Mutating a minibinder against PreQ(1) synthase

The target is an archaeal PreQ(1) synthase, with the sequence: MTVLKINKRVLKKIINPSLEPYEIEIDAPEFTFYGAKNQPDYATITITMIPEKSIIELKSLKVYLQQYRNQIASYERVINVIYDDLTHVYKPKRLLIEMKFKPRGGITSKLAIDSFERELFIERER

The starting minibinder has the sequence: MSESEFRAEVRSKLRAANAAYRSAMARLGSGRDGEAKRKVWDNLESILKALKREVDSWYEARRQ

Predicted complex (target, then binder):
């Protein structure tokens, strides 16, 4: 329903310097957006990537994530947009996005998308 | 077996494969043994491909 105004073109690539596999883990602990009108939500995003040809330029990732600050969207919508954008730009061997929200009313939420699992069931997600 | 049970079993196998990969990579450390590291990755990739075939086969058998 809500249209997110997120420009993935701000994301910049750095050439992956390694021919050997390795894992990159990035924590963004102050991620925020509006889960509903007048309902700001705060989360830590953890991005785990096994890179292919490109790795994430961190300053541009910060700019990218800050675009969500004033956006209104469901948790599910937000994590899927992030997953799709990072997959499109970096085309990694593996991408795992985790979002862990600060408690609201004593309840905490955690959402995750793992490319290893998603790609196994991609034709079956209906 | 139900679809949800099958998916749970596949996820369990995937979790185990990822854990084994991380453990093998940790044992190799930060050393310059790139051939060994590539073989560890190739093994994981082989397991993922086998899981994909298992998933495709399971759904194909139920297409009727």

All structures and binding effects described here are predicted by computation, and none is measured in the laboratory.

Round 1 makes R7F in the binder's first helix, where R7 rests on target F121, hydrogen-bonds to the backbone of R124 and forms a salt bridge with E125. Predicted affinity falls sharply against the starting design, which is the reference until a variant outperforms it. The mutant has no reliable bound model. A phenyl ring can supply neither polar interaction, which probably accounts for the loss.

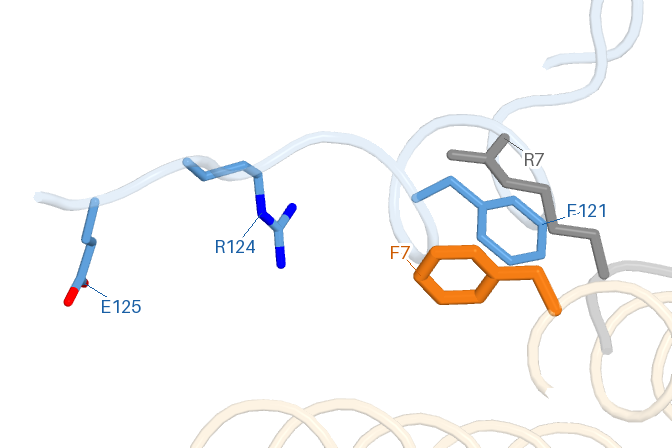
R7F, with the old side chain in gray, the new one in orange and target F121, R124 and E125 in blue. The close-ups each come from a single predicted structure, whose polar contacts are dashed; the discussion ignores those that don't recur across predictions.

Round 2 tries Y59R in the second helix, replacing a tyrosine that lies against target R124. The variant underperforms the reference in silico. R59 hydrogen-bonds to the target backbone at F121 and I122, touches F121 and E123 and pairs with the charge of E123, while binder K37 reaches target E20. However, the salt bridges from binder R7 to target E125 and from binder D56 to target R124 disappear, which may outweigh the gains.

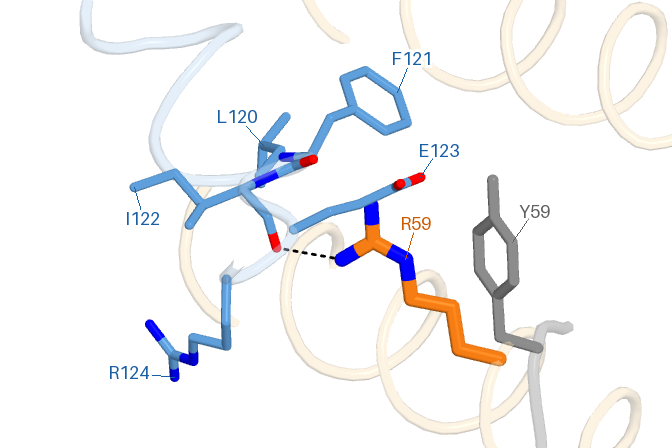
Y59R beside target residues L120 through R124.

In round 3, K37I changes a second-helix lysine that only grazes target P21. The result is expected to be a weaker binder. I37 sits against both E20 and P21 of the target, so the contacts alone do not explain the decline.

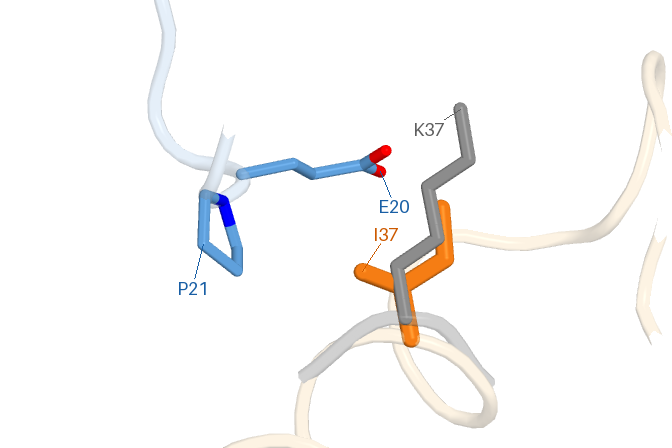
K37I with target E20 and P21.

Round 4 tests Y59E, putting an acid in place of the ring that leans on target R124. Predicted affinity falls. The variant cannot be placed with confidence, so there is no evidence of a salt bridge to R124. A complementary charge seems to be a poor substitute for the tyrosine's packing.

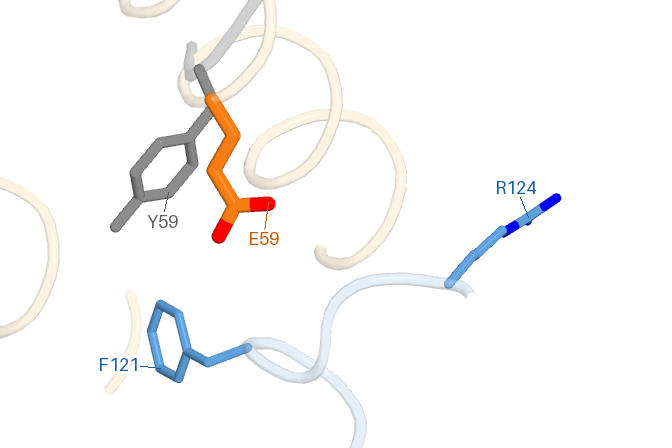
Y59E with target F121 and R124.

Round 5 gives the same neighbor of target R124 a larger ring through Y59W. This variant underperforms in silico. Its binding geometry is uncertain, but the result suggests that aromatic character alone is not enough here.

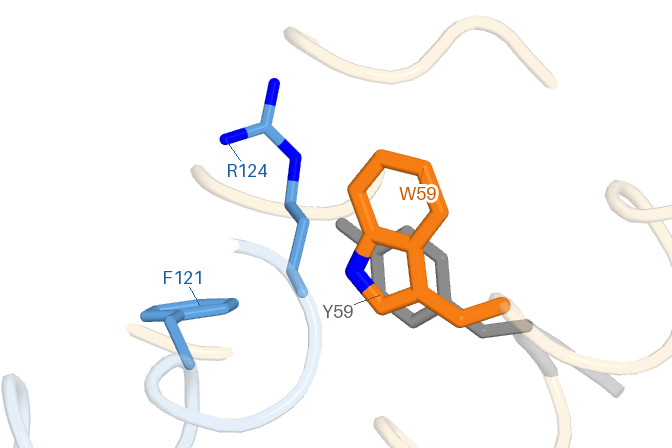
Y59W near target F121 and R124.

Round 6 combines N18E, L44E and K52R. On the first helix, N18 hydrogen-bonds to target R94; on the second, L44 touches target F116, and K52 lies on target L120 and pairs with E123. The triple mutant is expected to be a much weaker binder. No dependable pose emerges. Placing a charge against the nonpolar F116 ring is a plausible cause, although the three effects cannot be separated.

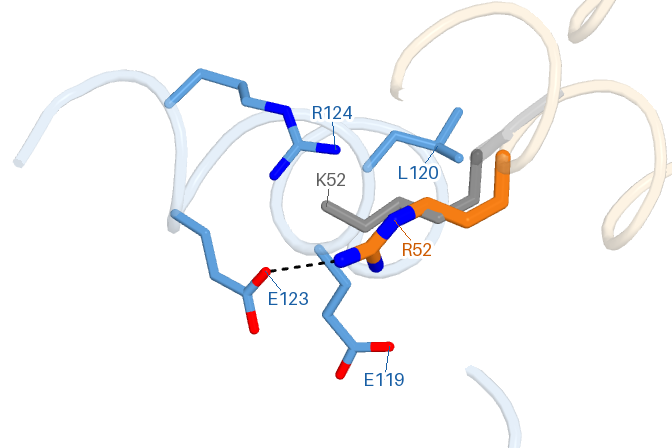
K52R with target E119, L120, E123 and R124.

Round 7 introduces L14Q in the first helix, where the leucine contacts target F116 and E117. Predicted affinity rises, and the variant becomes the reference. Q14 lies against target F116 and L120, while binder N18 trades its hydrogen bond to target R94 for contact with F116. Glutamine is close to leucine in size but more flexible, and may let this part of the interface settle differently around F116.

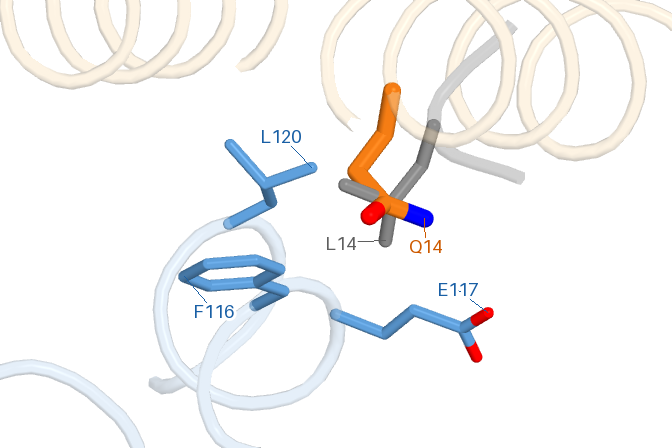
L14Q among target F116, E117 and L120.

Round 8 makes R38N at a second-helix position that brushes the target loop at L19, E20 and P21. The mutant underperforms the reference by a wide margin in silico. It yields no trustworthy pose, and such light contacts do not explain so large a loss. Longer-range attraction between the arginine and the acidic loop may contribute.

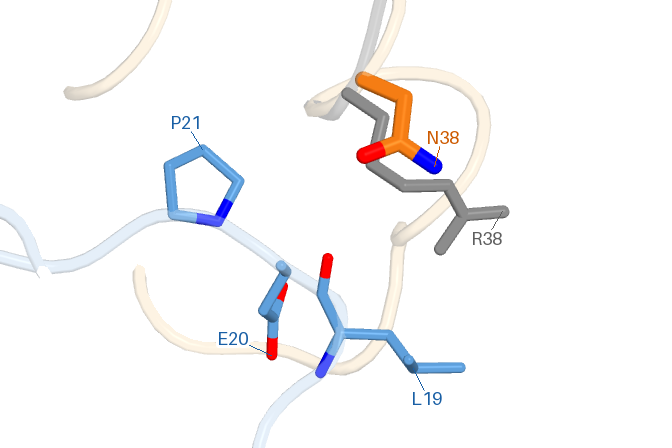
R38N, laid onto the earlier design's pose, with target L19, E20 and P21.

In round 9, R15A shortens a first-helix arginine that forms a salt bridge with target E117 in the reference. Predicted affinity falls steeply. The bound arrangement is left unresolved. Alanine has neither the reach nor the charge to pair with E117, which may be the reason.

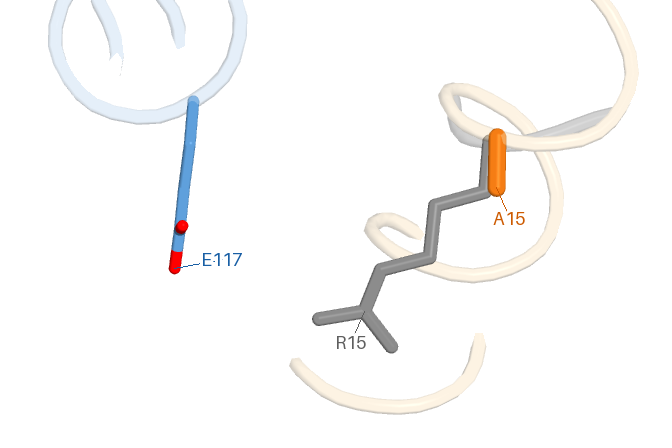
R15A and target E117.

Round 10 brings together Q14L, N18T and L48H. Beforehand, Q14 touches target F116 and L120, while N18 and the second-helix L48 both touch F116. The combination outperforms the reference in silico and replaces it, so position 14 returns to leucine.

L14 again contacts target F116 and E117, and T18 both rests on and hydrogen-bonds to target R94. H48 fits against target F116, E119 and L120 and hydrogen-bonds to the F116 backbone. Elsewhere, binder W41 gains target I50 and binder L51 gains target L120, while binder R22 is no longer near the like charge of R94 and binder M25 leaves target P21. Threonine and histidine each combine packing with a hydrogen bond, which may suit this partly polar surface, but no single mutation can take the credit.

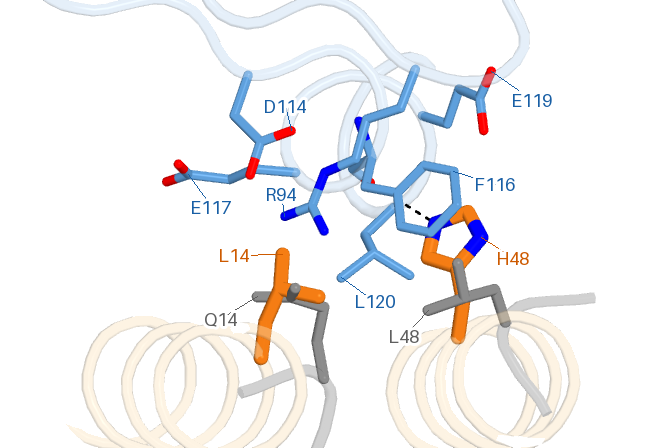
Q14L and L48H with target R94, D114, F116, E117, E119 and L120.

Round 11 applies L44W to the second-helix leucine that meets target F116. A much weaker binder is expected. W44 still touches F116, but binder H48 loses its packing there and binder T18 separates from target R94. Binder R22 again approaches the like charge of R94, although binder R15 gains a salt bridge to target E117. The bulky indole probably pushes neighboring contacts out of place.

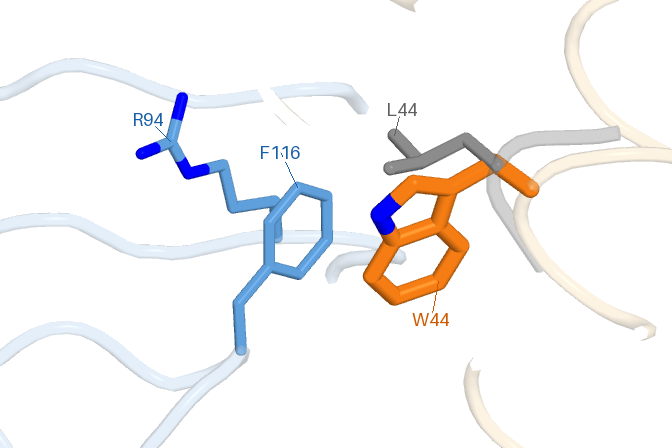
L44W with target R94 and F116.

Round 12 tests H48K, exchanging the histidine that hydrogen-bonds to the target's F116 backbone and nestles against F116, E119 and L120. Predicted affinity falls far below that of the reference. K48 keeps only the packing against F116. Binder T18 loses target R94 and binder Y21 loses target I50, while binder R15 pairs with target E117. A flexible lysine apparently cannot reproduce the ring's shape and hydrogen bond, even with acidic residues nearby.

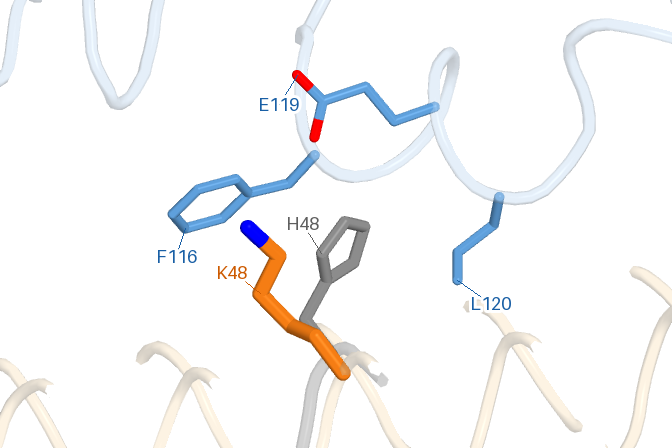
H48K beside target F116, E119 and L120.

Round 13 makes Y59L, an aliphatic replacement for the tyrosine on target R124. The variant underperforms in silico. L59 finds no lasting contact with the target. Since arginine, glutamate and tryptophan also fall short, tyrosine's particular size and polar-tipped ring may be what suits this position.

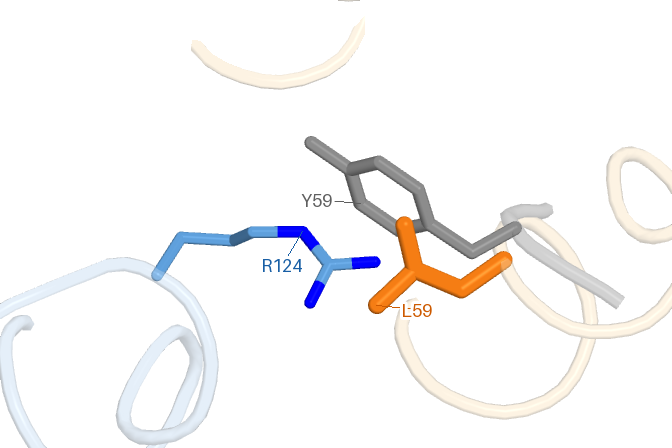
Y59L and target R124.

In round 14, D56N neutralizes a second-helix aspartate that pairs with target R124 and sits near the like charge of E123. Predicted affinity is essentially unchanged, and the reference keeps D56. N56 hydrogen-bonds to R124, and binder K52 gains a salt bridge to target E119. The lost attraction may roughly balance the relieved repulsion and the new contacts.

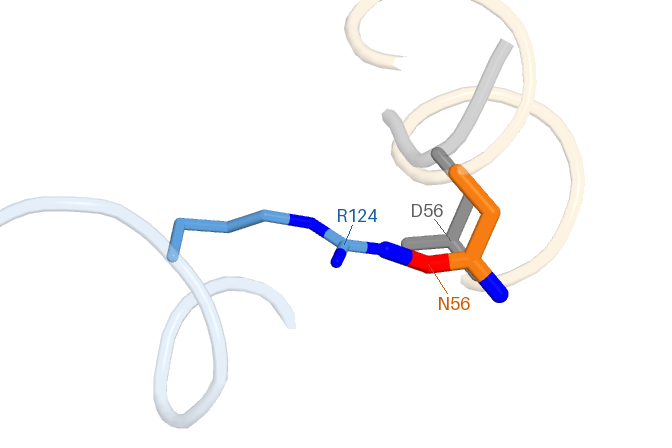
D56N and target R124.

Round 15 tries L14F at the leucine lying on target F116 and E117. In silico, it underperforms heavily. F14 keeps both partners and adds target L120, while binder R15 pairs with E117 and binder R38 meets target P21. Yet binder T18 comes away from target R94, and binder Y21 from target I50. The ring is larger than leucine or glutamine and may lever the rest of the first helix off the target's strands.

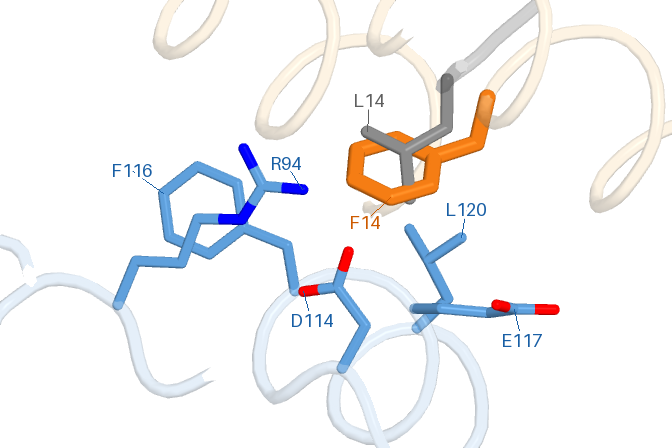
L14F with target R94, D114, F116, E117 and L120.

Round 16 makes L44Y at the leucine facing target F116. The mutant is expected to be a weaker binder. Y44 retains F116, but binder T18 loses target R94 and binder R11 stops packing against target E117. As with tryptophan, binder R15 pairs with E117 and binder R22 nears R94. The similar pattern suggests that position 44 has little room for a large ring.

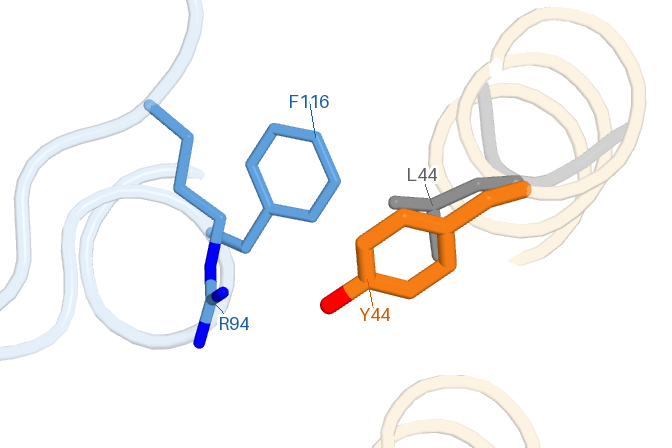
L44Y near target R94 and F116.

Round 17 introduces Y21F, removing the hydroxyl from a first-helix ring that rests on target I50. Predicted affinity rises, and the mutation joins the reference. F21 rests on I50 just as the tyrosine does, so the contacts do not explain the gain. A wholly nonpolar ring may be easier to bury against isoleucine.

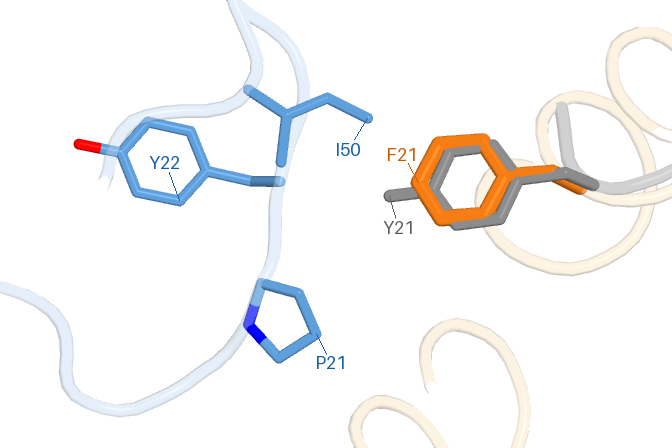
Y21F with target P21, Y22 and I50.

Round 18 tests L51S in the second helix, where the leucine meets target L120. The variant is expected to be a far weaker binder. S51 still touches L120, but binder L14 loses target F116 and gains L120, binder H48 loses target E119, and binder R15 pairs with target E117. A small polar serine probably covers L120 poorly and may also make the helix less stable.

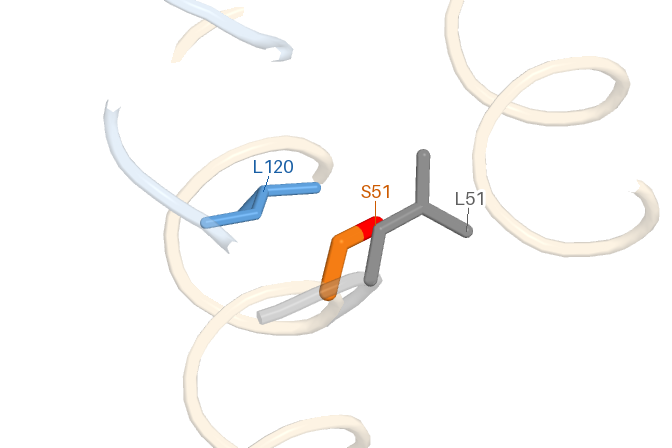
L51S and target L120.

The best design is the round 17 reference, which carries N18T, Y21F and L48H and far outperforms the starting design in silico, with a confidently predicted interface. Its sequence is: MSESEFRAEVRSKLRAATAAFRSAMARLGSGRDGEAKRKVWDNLESIHKALKREVDSWYEARRQ

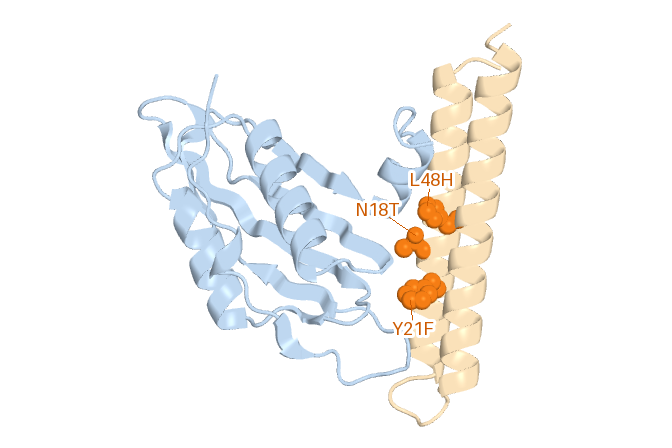
The whole final complex, with the target in pale blue, the binder in pale orange and the side chains that differ from the start as orange spheres.

The predictions favor a binder that covers the nonpolar side chains of the target's helix without crowding them. Binder L14, L44 and H48 surround target F116; binder H48, L51 and K52 meet target L120; and binder R7, V10, R11 and V55 meet target F121. Leucine suits positions 44 and 51, and position 14 takes a medium-sized leucine or glutamine. Histidine at 48 and threonine at 18, favored as part of one combination, provide hydrogen bonds to the target's F116 backbone and R94. Aromatic rings fit at binder positions 21 and 41, with phenylalanine on target I50 and tryptophan spanning target P21, I50, K93 and F116.

Around this core, binder R11 and R22 pair with target E117 and E23, respectively. The predictions also favor keeping binder R7, along with R15, K37, R38 and Y59, even though R15, R38 and Y59 are not among the final model's main contacts. Position 56 accepts aspartate or asparagine. The changes to avoid are large rings at 14 or 44, lysine at 48 and serine at 51. Each of these disturbs neighboring contacts in the models, and a contact gained along the way is no guarantee of higher predicted affinity.